Editing a nanobody against Bacteroidia dihydrofolate reductase

The surface this nanobody covers on dihydrofolate reductase from Bacteroidia is mostly loops, with a few helix and strand residues. It offers a mixture of backbone groups, charged side chains and hydrophobic patches. Structures and outcomes alike are computed here, so each verdict comes from a prediction and not from an assay.

Target sequence: MHISIIVVIDKKGGIGFSGDQLAYISGDLKRFKQLTTGHPIVMGRKTYESLPNGALPNRRNIVLTRNPQLTCNGCEMARTIEDVLDKCRKEQELFVIGGGEVYDIFMPVATRIYFTHIHHKFDDVDTWFPEIKRDDWNSVMMEGPFTDPKTNLQFSYETVERK

Starting nanobody: EVQLVESGGGLVQPGGSLRLSCAASGFTFSGATMSWVRQAPGKGLEWVATIFRGVDATDYVDSVKGRFTISRDNAKKSLYLQMNSLRAEDTAVYYCAKIHATLPETYIAYRGQGTLVTVSS

Predicted complex (target, then binder):
Amino acid sequence: MHISIIVVIDKKGGIGFSGDQLAYISGDLKRFKQLTTGHPIVMGRKTYESLPNGALPNRRNIVLTRNPQLTCNGCEMARTIEDVLDKCRKEQELFVIGGGEVYDIFMPVATRIYFTHIHHKFDDVDTWFPEIKRDDWNSVMMEGPFTDPKTNLQFSYETVERK
Amino acid sequence: EVQLVESGGGLVQPGGSLRLSCAASGFTFSGATMSWVRQAPGKGLEWVATIFRGVDATDYVDSVKGRFTISRDNAKKSLYLQMNSLRAEDTAVYYCAKIHATLPETYIAYRGQGTLVTVSS
């Protein structure tokens, strides 16, 4: 099973501000849907609560939280990383979709990272992606640069796999 | 608490102009993507314009391009919509909206009570 982190990151490692992603890029949202559809996704409580329609369709939704009282419609609750991995024992790929604490928890066991690199440094950032040692990872795909027609942001896709 | 308070609506003749204002509080205004949306009588919500966080970019629905201008003043925590060459079809309640961009979708996280714009002879 691949444990895959999927993340949108700016030039300084920023991933969010006040519970929002730093930018909306429609091409990236299509890619996210294509990659994650048919696979389990794991997220933190705040990320789940930010979803306007609750659990994402056509995917097994897992919410990682220490709160045993938390419940959600259309999702599975897990308290530990071991609980998540056990729930996904028969799956081909698990996607770690955030937020920052969940990225930190899964980074030691992640085998793949799907980056969207935004070629911009945002001023308002309060959440950062964990620093990785590039010597531990192979870049196996690069696509871009692309330009988003609405924002004029440049971005690229990169997939890395752990050595 | 997030609050958005619209003002500046009213009755105007076709071809006239109005400027809508939205006073924002309860969040870091400069770090937010903001939109105007409108609802004509008996219709659903229609997106009108967006001003994006962190970049010098705006976007408009085709029907208002060249007539409407979205702008913001981060020091005053205010969002504006300058509406020129108004048409009867612009008659609607206009809402200021804070946009949330997370995962596969964007959506309206908060909106105000709205301000009525009536374009009539």

Numbering is sequential along each chain and follows no antibody scheme. All three binding loops (CDR1, CDR2 and CDR3) touch the target. Each round edits the current lead, meaning the best design so far, and is judged against it.

Round 1. His100Arg, in CDR3, is expected to enhance affinity. The histidine lies against target Gly19 and Asp20, hydrogen bonding to the Gly19 backbone and to Asp20. Arginine stays against Asp20 and forms a salt bridge with it. Histidine is mostly uncharged at neutral pH, so the gain probably comes from giving that carboxylate a dependable positive partner. This design becomes the current lead.

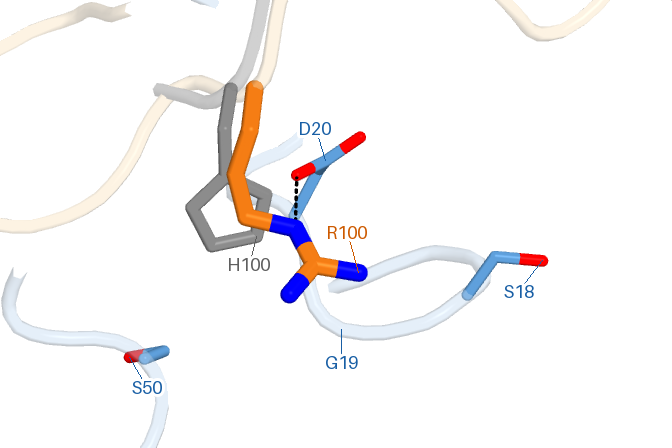
His100Arg, with the old side chain in gray, the new one in orange and target Ser18, Gly19, Asp20 and Ser50 in blue. Throughout, dashed lines are the polar contacts of just the one model drawn; the description keeps to bonds found in a majority of the models.

Round 2. Thr58Ser, in CDR2, is predicted to be beneficial. The edit removes a methyl group and keeps the hydroxyl. Both residues only graze target Lys150, so the contacts do not explain the gain. Ser58 joins Arg100 in the current lead.

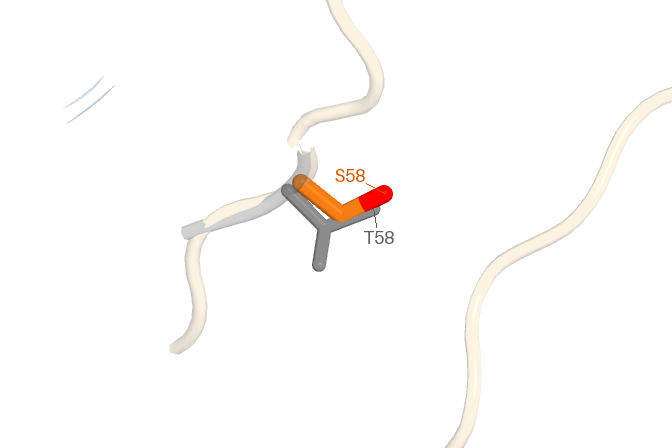
Thr58Ser, with no target residue near enough to be drawn.

Round 3. With Gly54Glu in CDR2, predicted affinity decreases. The glycine backbone hydrogen bonds to target His120. Glutamate instead rests against target Phe122 and Asp123 and bonds to the backbones of Asp123 and Asp124, while binder Val55 loses its packing against His120. The new contacts put a carboxylate beside two aspartates, and that repulsion, together with the loss at His120, likely outweighs them. Gly54 stays.

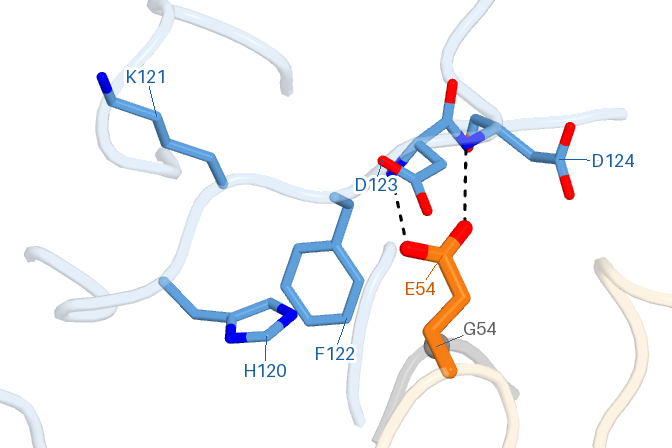
Gly54Glu beside the target stretch from His120 to Asp124.

Round 4. Gly31Leu, in CDR1, is expected to reduce affinity sharply. Gly31 hydrogen bonds through its backbone to target Asp124. With leucine there, the nanobody cannot be placed reliably on the target, leaving no new contacts to interpret. The site may lack room for a large side chain, and the edit is dropped.

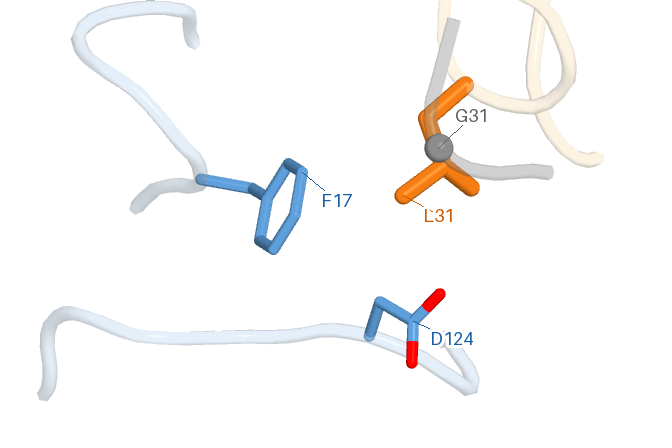
Gly31Leu with target Phe17 and Asp124.

Round 5. Gly31Tyr is predicted to be strongly deleterious. Tyrosine offers a flat ring and a hydroxyl, but the binding geometry again becomes uncertain. Two different bulky residues faring alike suggests that the backbone bond to target Asp124 needs either a close approach or a conformation that favors glycine. The current lead keeps Gly31.

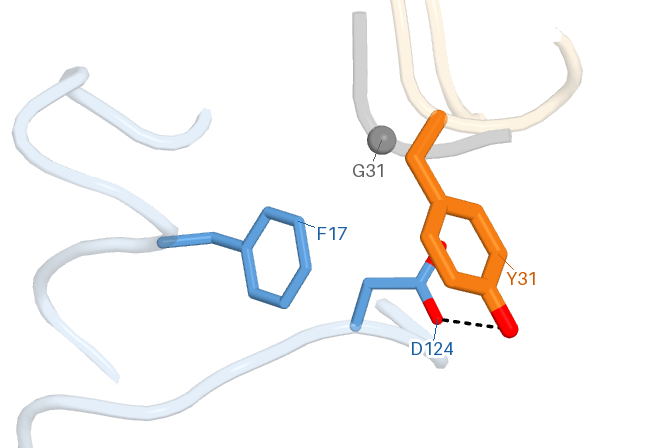
Gly31Tyr with target Phe17 and Asp124.

Round 6. Asp59Gly, in CDR2, lowers predicted affinity. The aspartate only brushes target Lys150, and glycine makes no lasting contact. New packing elsewhere, of binder Arg53 on target Phe17 and binder Pro104 on target Phe32, does not compensate. Opposite charges attract even without close contact, so the cost may be a lost pull on Lys150, or perhaps a floppier backbone. Asp59 is retained.

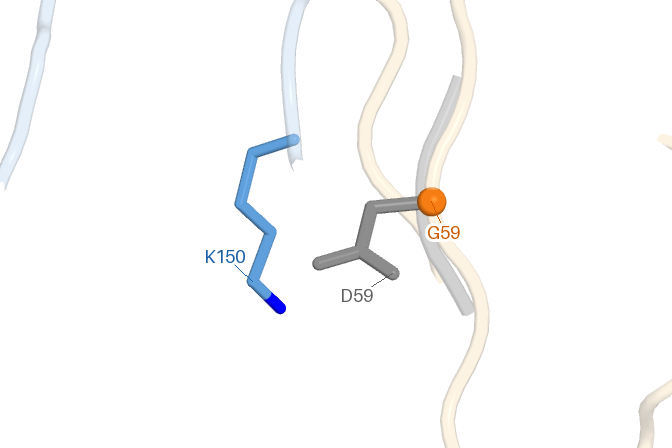
Asp59Gly near target Lys150.

Round 7. Arg100Asn, in CDR3, is expected to reduce affinity. Asparagine still touches target Asp20, but its short, neutral side chain cannot form arginine's salt bridge. This supports the idea that charge matters here beyond simple contact. Arg100 remains.

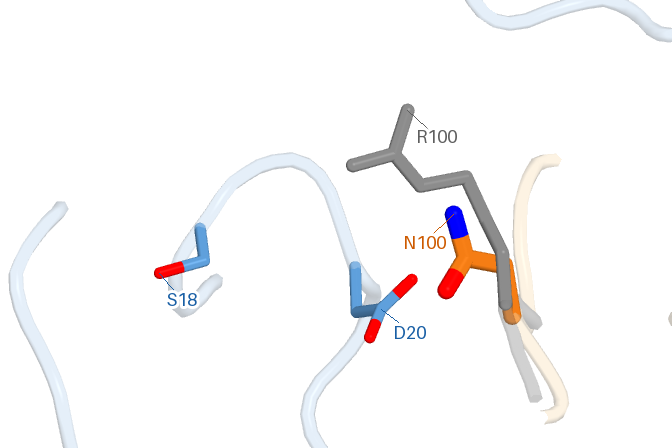
Arg100Asn with target Ser18 and Asp20.

Round 8. Arg100His, a return to the starting residue, is predicted to be deleterious. Histidine contacts target Gly19, Asp20 and Ser50 and hydrogen bonds to Asp20, and the backbone of binder Leu103 gains a bond to target Gln21. The salt bridge is gone, however, and it appears to be worth more than this broader set of contacts. The result agrees with round 1, now with Ser58 present, and arginine is kept.

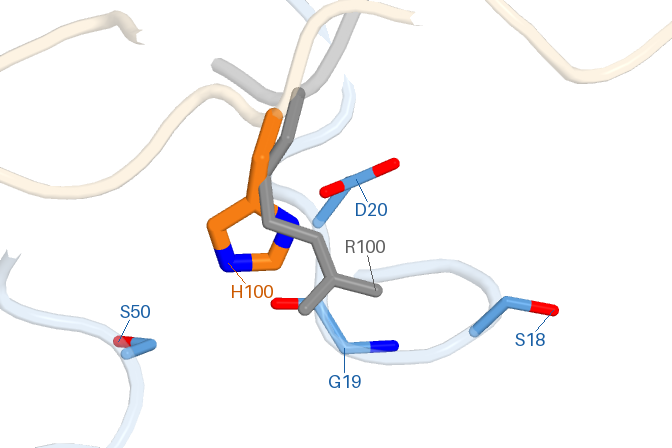
Arg100His among target Ser18, Gly19, Asp20 and Ser50.

Round 9. After Ser30Ala in CDR1, predicted affinity decreases. Serine hydrogen bonds to target Asp124, whereas alanine hardly reaches it. Binder Tyr107 picks up a bond to the backbone of target Ser50, but that is not enough. Since the edit removes only a hydroxyl, the lost bond to Asp124 is the likely cause. Ser30 stays.

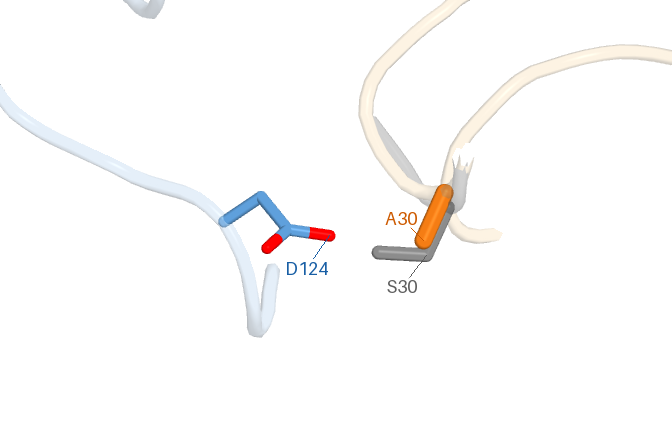
Ser30Ala next to target Asp124.

Round 10. Arg53Ser, in CDR2, brings a large drop in predicted affinity. Arginine lies against target Leu22 and hydrogen bonds to the backbones of both Leu22 and Asp124, linking two target loops. The serine variant gives no trustworthy arrangement of the complex. Serine is presumably too short to span those loops, which points to Arg53 as an anchor. The edit is discarded.

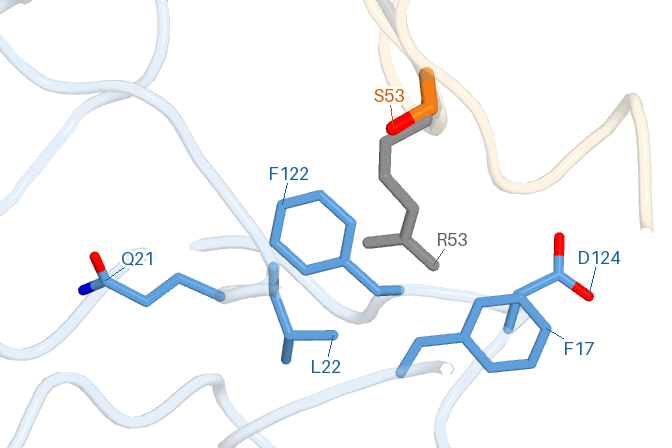
Arg53Ser with target Phe17, Gln21, Leu22, Phe122 and Asp124.

Round 11. Glu105His, in CDR3, is predicted to be strongly deleterious. Glutamate sits against target Pro52 and hydrogen bonds to target Asn53, while histidine keeps only the Pro52 contact. Binder Val55 gains packing on target Phe122 without offsetting the loss. Either the missing bond or the missing negative charge could contribute. Glu105 is kept.

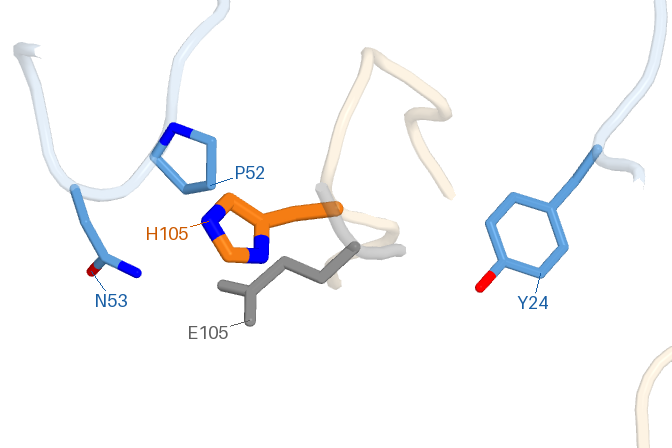
Glu105His with target Tyr24, Pro52 and Asn53.

Round 12. With Ala101Ile in CDR3, predicted affinity increases. Alanine makes only glancing contact with target Asp20, Gln21 and Tyr24. Isoleucine packs against Gln21, Ala23 and Tyr24, and its backbone hydrogen bonds to Asp20 and to the Gln21 backbone. Binder Pro104 also gains contact with target Leu51. The larger, beta-branched side chain plausibly fills spare space and steadies CDR3 along this target loop. Ile101 is carried into the current lead.

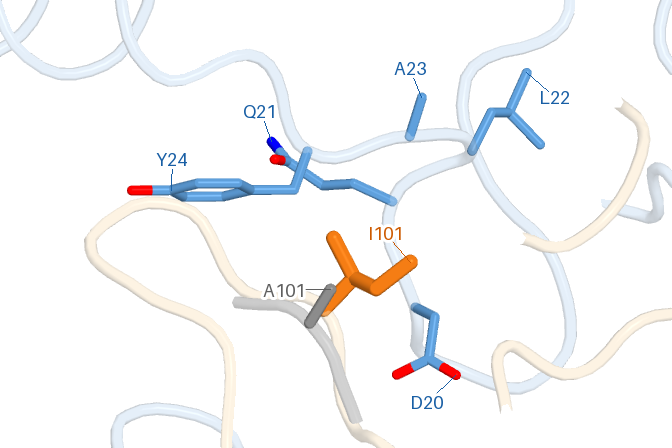
Ala101Ile along the target stretch from Asp20 to Tyr24.

Round 13. Glu105Met is expected to reduce affinity greatly. Both residues lean on target Pro52. Elsewhere, binder Phe52, Lys98 and Leu103 gain interactions with target Tyr24, Asp20 and Gln21, respectively, while binder Arg100 loses a bond to the target Gly19 backbone and binder Pro104 leaves target Leu51. Glu105 has no bond to Asn53 in the current lead, so that bond cannot account for both results at this position. Both replacements remove the negative charge, but the contacts do not show why it would matter. Glutamate stays.

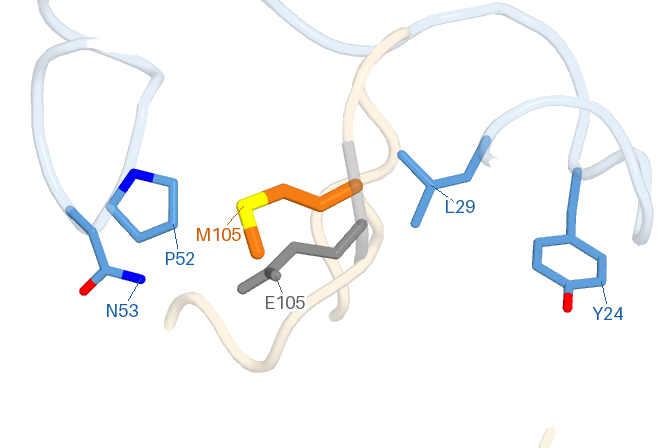
Glu105Met with target Tyr24, Leu29, Pro52 and Asn53.

Round 14. Leu103Asp, in CDR3, causes a steep decrease in predicted affinity. Leucine nestles against target Gln21, Phe32 and Ile97. Aspartate hydrogen bonds to Gln21 and still meets Phe32 but loses Ile97, while binder Glu105 regains its bond to target Asn53. Stripping water from a carboxylate in this largely hydrophobic spot probably costs much more than those bonds return. Leu103 is retained.

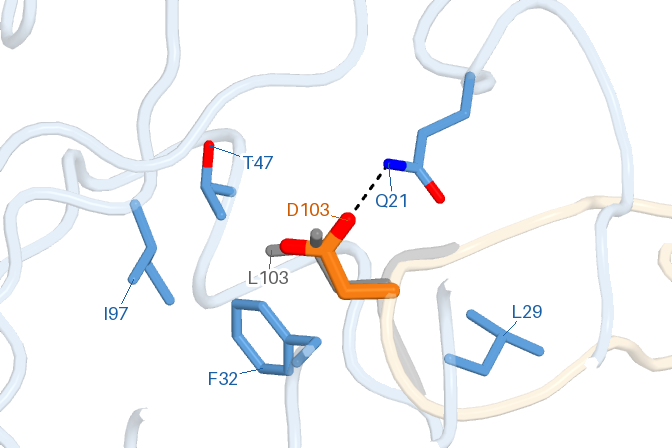
Leu103Asp among target Gln21, Leu29, Phe32, Thr47 and Ile97.

Round 15. Pro104Gly, in CDR3, is predicted to be neutral. Proline's packing on target Leu51 and Leu56 gives way to a backbone hydrogen bond to target Gln21. Binder Thr102 and Leu103 gain bonds to target Ser50 and Gln21, respectively, and binder Phe52 meets target Tyr24. In exchange, binder Arg100 loses its bond to target Gly19, and binder Glu105 parts from target Pro52. The gains and losses seem to cancel, and the current lead keeps Pro104.

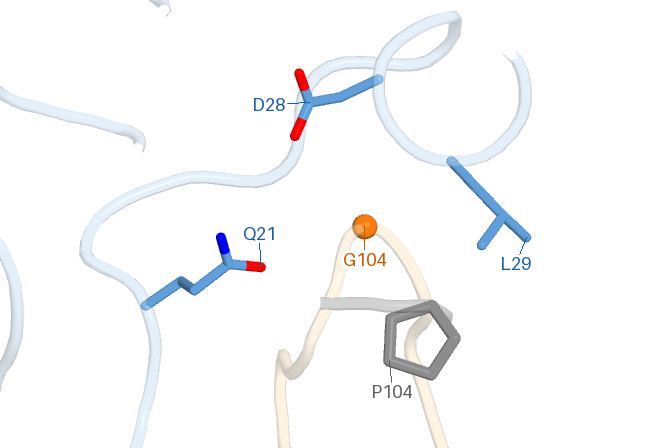
Pro104Gly, with the old binder laid onto the new pose, near target Gln21, Asp28 and Leu29.

The best design overall is Thr58Ser/His100Arg/Ala101Ile. Its predicted affinity is far better than that of the starting nanobody, and its interface is modelled with confidence.

Final nanobody: EVQLVESGGGLVQPGGSLRLSCAASGFTFSGATMSWVRQAPGKGLEWVATIFRGVDASDYVDSVKGRFTISRDNAKKSLYLQMNSLRAEDTAVYYCAKIRITLPETYIAYRGQGTLVTVSS

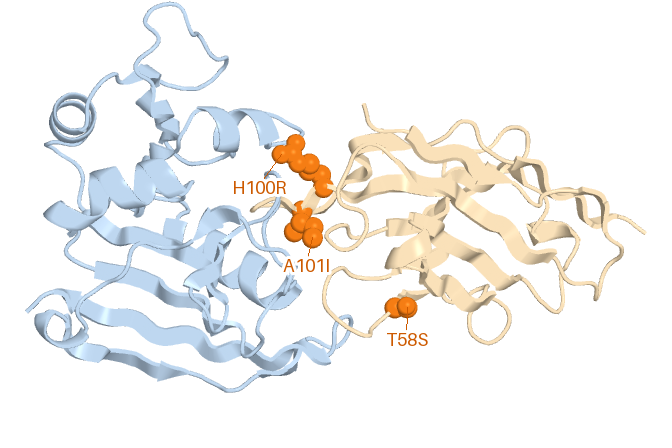
The whole final complex, with the target in pale blue, the binder in pale orange and the side chains changed by Thr58Ser/His100Arg/Ala101Ile as orange spheres.

So what does this target want from a binder? In CDR3, the predictions favor a positive arginine at 100 to pair with target Asp20, a branched hydrophobic residue at 101 against target Gln21, Ala23 and Tyr24, and a nonpolar leucine at 103 against target Phe32 and Ile97. They strongly prefer glutamate at 105 to histidine or methionine, for unclear reasons, while 104 accepts proline or glycine.

In CDR1 and CDR2, they favor the hydrogen bonds around target Asp124, supplied by a hydroxyl at 30, a glycine backbone at 31 and a long arginine at 53 that also reaches target Leu22. Glycine suits 54 beside target His120, and aspartate suits 59, where it forms a salt bridge with target Lys150 in the final model. Serine is preferred to threonine at 58 despite scant contact.

The predictions argue against bulk at 31, a negative charge at 54 or 103, a short side chain at 53, and removing the hydroxyl at 30 or the charges at 59, 100 and 105.